# Antibody Fv design against a bacterial DUF2007 domain-containing protein

Target sequence: MDEKLVTISTHGTIMDAEIEKSLLESEGIEGFIRNLFANALYPGLLGEVELQVREEDVEKALVALGR

Starting heavy (HC) and light (LC) variable domains, each numbered sequentially: VH: EVQLQESGPSLVKPSQTLSLTCSVTGVSISSFEWNWIRKFPGNKFEYMGYINSYGLLDYNPSLKSRISFTRDTSKNQFYLKLNSVTTEDTATYYCAISEGGIWGAGTTVTVSS VL: DVVMTQSPVSLPVSLGDQASISCRSSQSLLAKYVGTRLHWFLQKPGQSPKLLIYKVSNRFSGVPDRFSGSGSGTDFTFKISRVEAEDLGVYFCFQAEESPYTFGGGTKLEIK

Modelled complex:
């Protein structure tokens, strides 16, 4: 646990987050999904599904996502 | 329905290691972030830290030298160890999912000679 | 550490009254990519805490609409529009923006 994780985007579903994570991984960037308020656990809630990267990867990740 | 239940000793002697288990039903622990939180006498809460779905840890710096979290996904349990306890560690210990969406019932631990 | 200061410490009410609880943080809780992680819990005697309001103003599933939250930055407010007997207990604010996460000292909602 030596690396700080930084949120670079949020999504309404895990599926949307996984799509973006796959794009990052195709560019050699490891992505981490954080799902604090899971929709399945809390039916009827809008959860914020976070996509995170290591702090050192933030700039590369934003470029890879066209942001 | 998600349920969490803490278990472990109710009495621990100073200098010993406190070991607690959180047993989870209703979801797989590998899919969520899991927290330990304690409440001292006098209604004062302290957040102890979390273990996330990837196994990555975030400990309260005040406890970092003494604390460790682990999990056993096959038993759907996660664990707290707190080394070198003193009477100041007397508290009710809770496990919780995410940032407190659901809490366990709590287990009271007294540290006394 | 971010210090969370709740006021009042004790809030005596009559049933049907409006209740208002303040929570202030020692530094801004503005978030860059997500909404502010400021939550409100109720702990009734002999029970574990229950989440009422998450991320400042969102009611958790099953929470009645008489409960609401608001605020930003350093100042946050929790309100009950009409207090019912089941609402009595100790209310806590909690910030999960800066590690270590911290709780307010609690506000006891009790009958006059």
């Amino acid at each position: 646990m030596d690396e700080k994780l930084v949120t670079i985007s949020t999504h309404g579903t895990i599926m949307d987050a996984e799509i973006e994570k796959s794009l990052l991984e195709s560019e050699g960037i490891e992505g981490f999904i954080r799902n604090l308020f899971a929709n399945a656990l809390y039916p009827g809630l809008l959860g914020e599904v976070e996509l995170q990267v290591r702090e050192e990867d933030v700039e590369k990740a934003l470029v890879a996502l066209g942001r | 329905e998600v349920q969490l239940q803490e278990s472990g000793p109710s009495l621990v002697k100073p200098s010993q290691t406190l070991s607690l288990t959180c047993s989870v039903t209703g979801v797989s622990i590998s899919s969520f972030e899991w927290n330990w939180i304690r409440k001292f006498p006098g209604n004062k809460f302290e957040y102890m830290g979390y273990i996330n779905s990837y196994g990555l840890l975030d400990y309260n710096p005040s406890l970092k030298s003494r604390i460790s979290f682990t999990r056993d996904t096959s038993k759907n349990q996660f664990y707290l160890k707190l080394n070198s306890v003193t009477t100041e560690d007397t508290a009710t210990y809770y496990c919780a999912i995410s940032e407190g969406g659901i809490w366990g019932a709590g287990t009271t631990v007294t540290v006394s000679s | 550490d971010v210090v969370m200061t709740q006021s009042p410490v004790s809030l005596p009410v009559s049933l049907g009254d409006q209740a208002s609880i303040s929570c202030r943080s020692s530094q801004s809780l503005l978030a860059k990519y997500v909404g502010t992680r400021l939550h409100w819990f109720l702990q009734k005697p002999g029970q574990s805490p229950k989440l009422l309001i998450y991320k400042v103003s969102n009611r958790f599933s099953g929470v009645p609409d008489r409960f609401s939250g608001s605020g930003s930055g350093t100042d946050f407010t929790f309100k009950i529009s009409r207090v019912e007997a089941e609402d009595l207990g100790v209310y806590f604010c909690f910030q999960a923006e800066e590690s270590p996460y911290t709780f307010g000292g609690g506000t006891k909602l009790e009958i006059k």

All structures and outcomes here are a structural model's predictions, and none has been verified by experiment.

## The target's N-terminus and central loop

The first mutant combined HC Tyr59Arg with HC Ser98Asn and ranked higher than the start, becoming the running best. HC Tyr59 had no stable contact, whereas arginine formed a salt bridge and a backbone hydrogen bond with target Asp2. HC Asn98 kept serine's packing and hydrogen bond at target Leu36. The new charge pair was the likelier contributor, though neither replacement was tested alone.

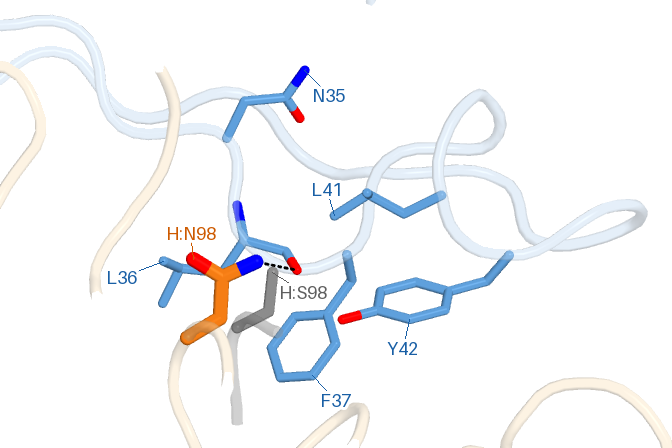
HC Ser98Asn near target Asn35, Leu36 and Phe37, with the old side chain gray, the new one orange and target residues blue. Dashes in these pictures mark polar contacts in a single prediction; the text goes by what most predictions agree on, which may be fewer bonds.

HC Phe32Ile with LC Arg37Lys left the ranking about level and was not kept. Isoleucine lost the phenylalanine's packing against target Asn35 and Leu41, although HC Val2 now reached that leucine. Lysine preserved arginine's hydrogen bond to target Thr7 and salt bridge to target Glu50, suggesting that either cation could serve.

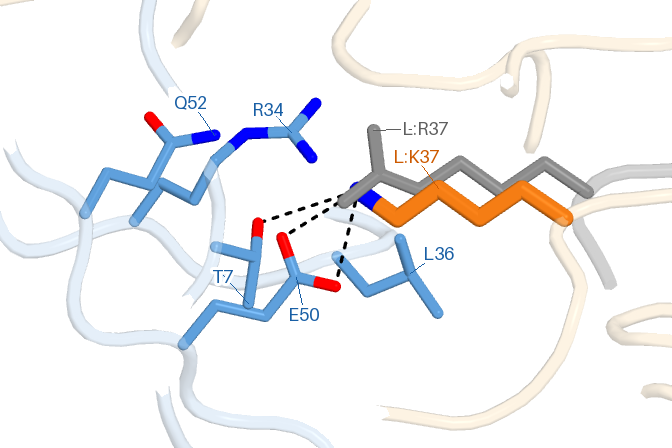
LC Arg37Lys beside target Thr7, Arg34 and Glu50.

HC Leu57Tyr, Asp58Lys and Gly101Ala together were predicted to improve binding, and all were carried forward. The tyrosine retained leucine's contacts with target Asp2 and Glu3, adding packing and a backbone hydrogen bond at target Met1. The lysine removed a negative charge near target Asp2 and lay against target Glu3, plausibly suiting this acidic stretch. The alanine only grazed target Phe37 and Leu41.

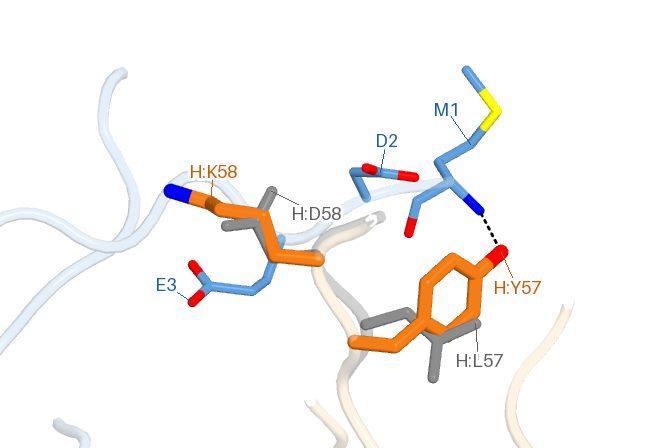
HC Leu57Tyr and Asp58Lys with target Met1, Asp2 and Glu3.

HC Asn98Asp made no appreciable difference to the ranking, so asparagine stayed. Aspartate still rested on target Leu36 but traded the hydrogen bond to its backbone for bonds to target Phe37 and Tyr42. Elsewhere, LC Arg37 lost its salt bridge to target Glu50. Gains and losses may have cancelled.

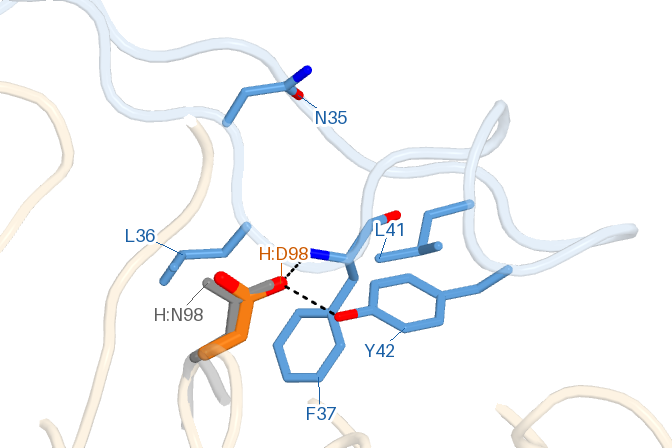
HC Asn98Asp among target Leu36, Phe37 and Tyr42.

A mutant carrying HC Tyr54Glu, HC Arg59Tyr and LC Glu97Gln ranked far lower and was discarded. No reliable binding mode emerged, so only the old contacts offered clues. HC Tyr54 had packed against target Phe32 and hydrogen-bonded to the backbone of target Ile33, while HC Arg59 had paired with target Asp2. Losing either could have mattered, whereas LC Glu97 had made no lasting contact.

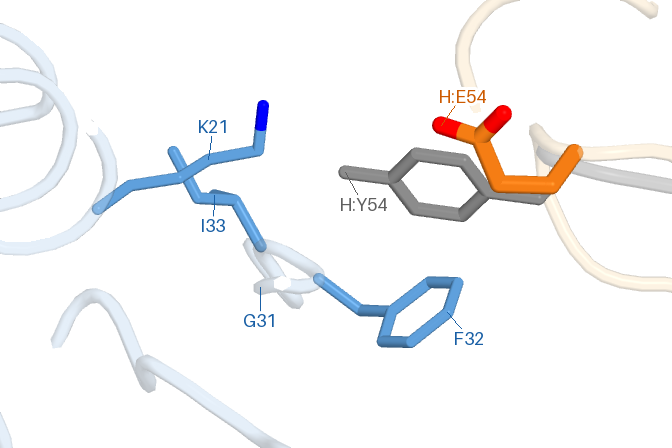
HC Tyr54Glu, superimposed on the earlier design's pose, near target Phe32 and Ile33.

## Around target Leu41 and Tyr42

On its own, LC Phe60Gly was predicted to improve binding and joined the running best. Phenylalanine had lain against target Tyr42 and Leu45, while glycine merely brushed target Pro43. However, HC Ile97 gained packing with target Leu41, and HC Asn98 a hydrogen bond to the backbone of target Asn35. Removing the ring may have let this target loop settle against CDR-H3.

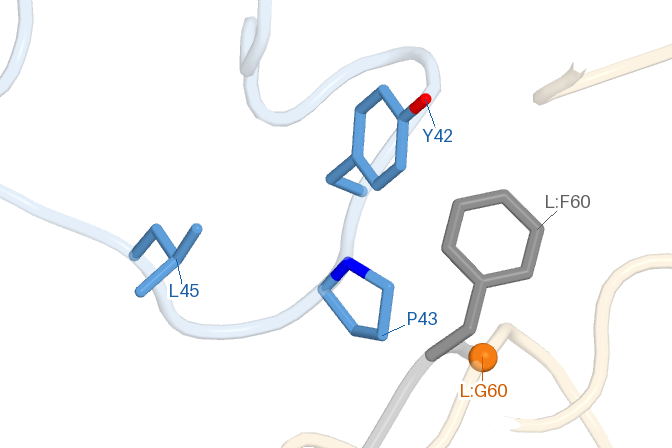
LC Phe60Gly next to target Tyr42, Pro43 and Leu45.

HC Ala101Tyr ranked lower and was dropped. Alanine had sat against target Tyr42, but the larger ring reached target Phe37 and Leu45 instead. HC Asn98 meanwhile lost its contacts with target Asn35, Leu41 and Tyr42, suggesting that the added bulk had displaced the loop.

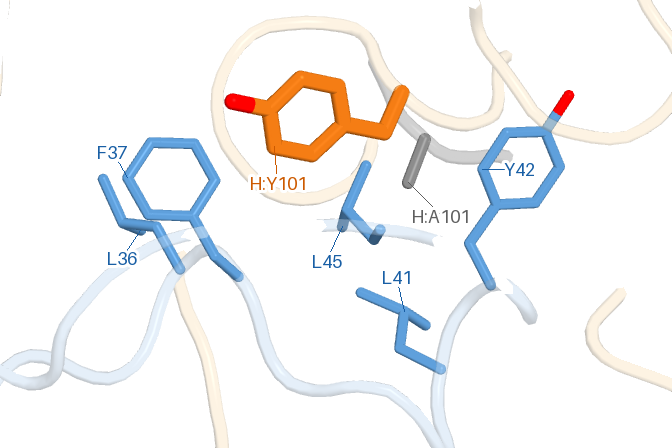
HC Ala101Tyr amid target Phe37, Tyr42 and Leu45.

With HC Ile97Val and Glu99Asn, predicted binding was essentially unchanged, and the running best stood. Valine maintained the packing against target Leu41. Asparagine gave up glutamate's salt bridge to target Arg34 and only skimmed target Leu36 and Tyr42, so that bridge appeared dispensable.

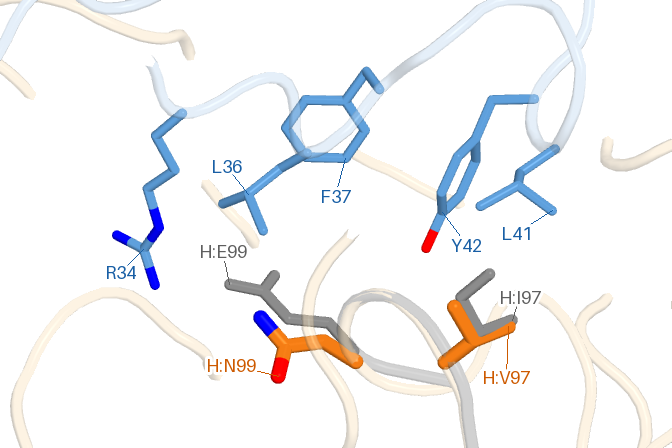
HC Ile97Val and Glu99Asn near target Arg34, Leu36 and Leu41.

Pairing HC Glu99Asn with LC Glu97Gln produced a mutant that ranked higher and became the running best. The salt bridge to target Arg34 disappeared again, and neither side chain at LC 97 held a contact. Elsewhere, LC Tyr33 and Gly35 gained backbone hydrogen bonds to target Thr10 and Glu48, respectively. Shedding two negative charges may have suited this acidic target, but neither replacement could be credited separately.

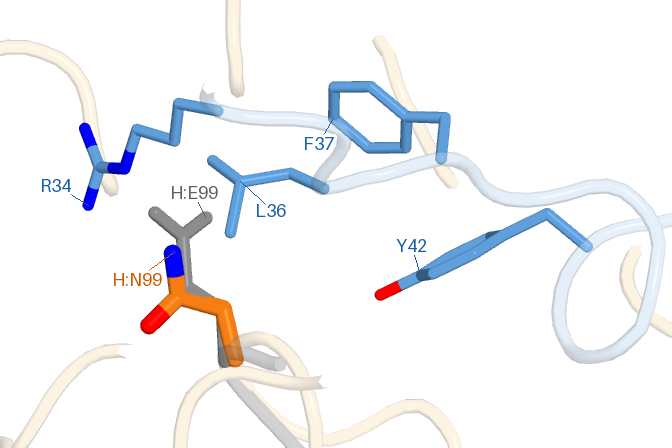
HC Glu99Asn with target Arg34, Leu36 and Tyr42.

## The target's charged patches

LC Gly35Asn ranked about the same and was not adopted. Asparagine kept glycine's backbone hydrogen bond to target Glu48 and added both packing and another hydrogen bond there. The contacts did not explain why this brought no benefit.

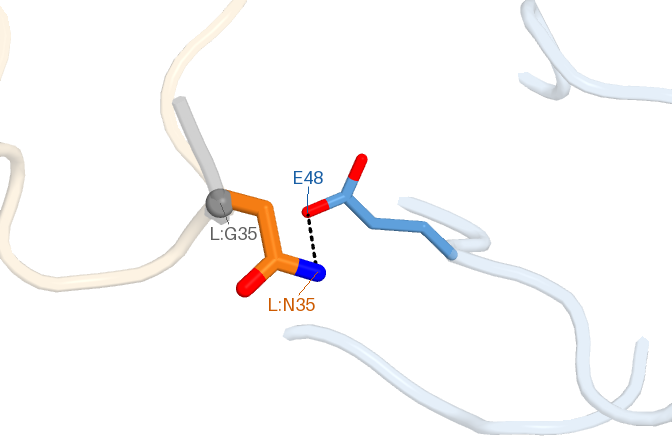
LC Gly35Asn beside target Glu48.

The combination of HC Glu33Ile, Tyr57Leu and Arg59Tyr was predicted to impair binding severely and was rejected. The complex could not be modelled with confidence. Isoleucine could not reproduce HC Glu33's salt bridge to target Arg34, and the other replacements removed side chains that had held target Met1 and Asp2. The damage could have arisen at either site or both.

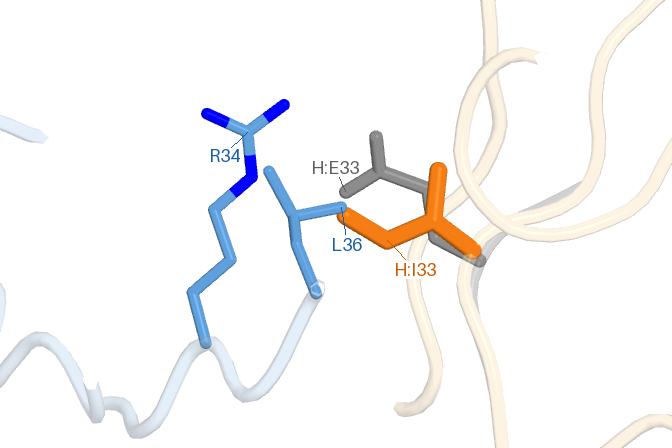
HC Glu33Ile, overlaid on the earlier design's pose, near target Arg34 and Leu36.

HC Leu56Phe with LC Ser61Arg ranked lower, leaving the running best in place. Phenylalanine added target Leu5 to leucine's contacts with target Glu3 and Phe32. Arginine hydrogen-bonded to the backbone of target Asn39, where serine had only grazed target Pro43. Yet HC Tyr50 and Tyr57 both lost their hydrogen bonds to target Glu3, perhaps because the ring crowded it.

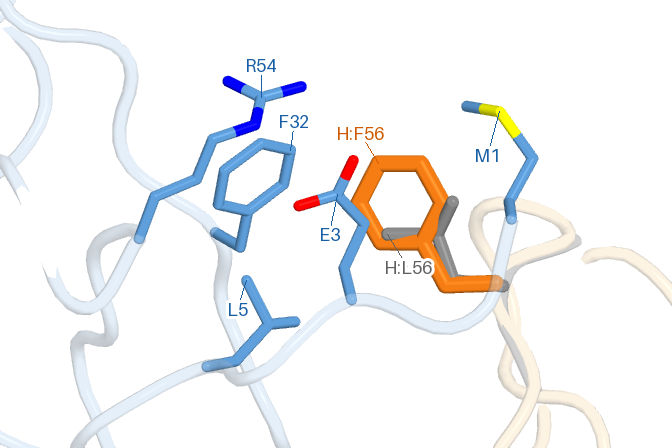
HC Leu56Phe among target Glu3, Leu5 and Phe32.

Although it conserved charge, HC Lys58Arg was predicted to impair binding and was set aside. Lysine had rested on target Glu3, whereas arginine lay against the similarly charged target Lys4, and HC Tyr50 lost its hydrogen bond to target Glu3. The placement of the charge seemed to matter as well as its sign.

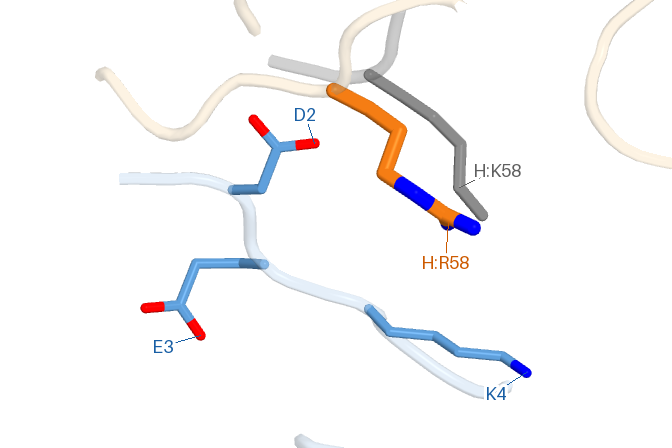
HC Lys58Arg with target Asp2, Glu3 and Lys4.

The mutant with HC Tyr57Leu, Arg59Tyr and Asn98Asp ranked much lower and was not retained. Leucine lost the hydrogen bond to target Met1, and tyrosine scarcely reached target Asp2, ending that salt bridge. Aspartate hydrogen-bonded to target Phe37 in place of Asn35, Leu36 and Tyr42. Since HC Asn98Asp alone had been neutral in an earlier design, the two CDR-H2 reversions were the likelier cause.

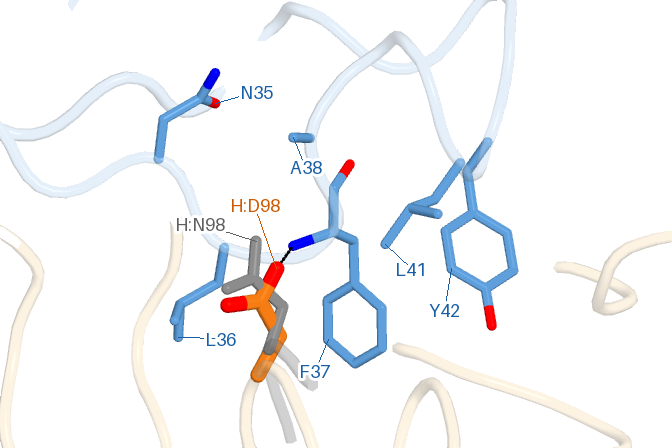
HC Asn98Asp beside target Asn35, Leu36, Phe37 and Tyr42.

HC Tyr57Glu with Ala101Glu was predicted to impair binding greatly and was also discarded. HC Glu57 forfeited tyrosine's contacts with target Met1 through Glu3 and placed a negative charge near target Asp2. HC Glu101 hydrogen-bonded to target Tyr42 but lost alanine's contact with target Leu41, while HC Asn98 lost hydrogen bonds to target Asn35 and Tyr42. Both repulsion and a disturbed loop probably contributed.

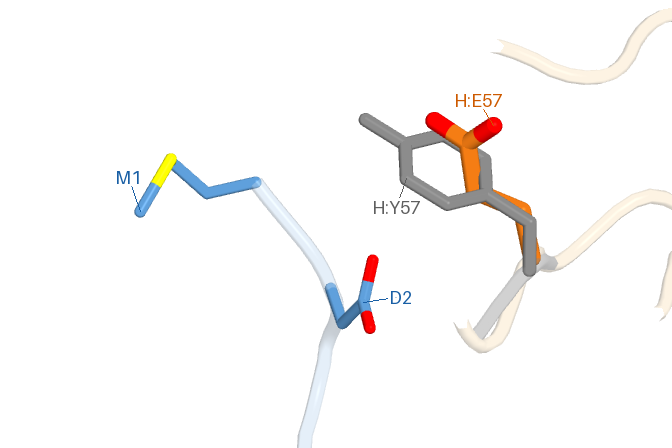
HC Tyr57Glu near target Met1 and Asp2.

## What the target wants from a binder

The best design overall ranked far higher than the start and had a confidently predicted interface. It carried HC Leu57Tyr, Asp58Lys, Tyr59Arg, Ser98Asn, Glu99Asn and Gly101Ala, plus LC Phe60Gly and Glu97Gln.

Its sequences: VH: EVQLQESGPSLVKPSQTLSLTCSVTGVSISSFEWNWIRKFPGNKFEYMGYINSYGLYKRNPSLKSRISFTRDTSKNQFYLKLNSVTTEDTATYYCAINNGAIWGAGTTVTVSS VL: DVVMTQSPVSLPVSLGDQASISCRSSQSLLAKYVGTRLHWFLQKPGQSPKLLIYKVSNRGSGVPDRFSGSGSGTDFTFKISRVEAEDLGVYFCFQAQESPYTFGGGTKLEIK

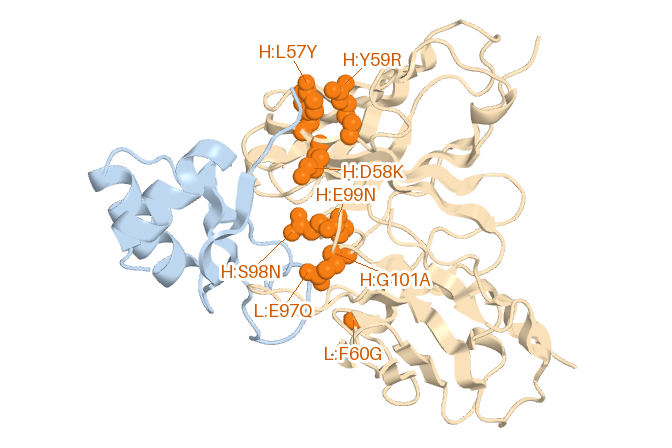
The whole final complex, with the target pale blue, the binder pale orange and side chains that differ from the start as orange spheres.

The predictions favored a CDR-H2 that held the target's acidic N-terminus through HC Tyr57, Lys58 and Arg59, with HC Tyr50 hydrogen-bonding to target Glu3. Alongside, HC Tyr54 and Leu56 covered target Phe32. The target loop from Asn35 to Tyr42 suited a hydrophobic residue at HC 97, a compact polar one at HC 98, alanine at HC 101 and glycine at LC 60. HC Glu33 paired with target Arg34, while the cations at LC 37 and 55 met target Glu48 and, for LC 37, Glu50. Neutral amides at HC 99 and LC 97 were favored as a pair.

The predictions disfavored tyrosine at HC 101 and arginine at HC 58. They also argued against glutamate at HC 54, 57 or 101, phenylalanine at HC 56 and removing HC Glu33 or Arg59, although those warnings came from combined replacements. Extra contacts were not worth pursuing when they cost the hydrogen bonds to the target's N-terminus or central loop.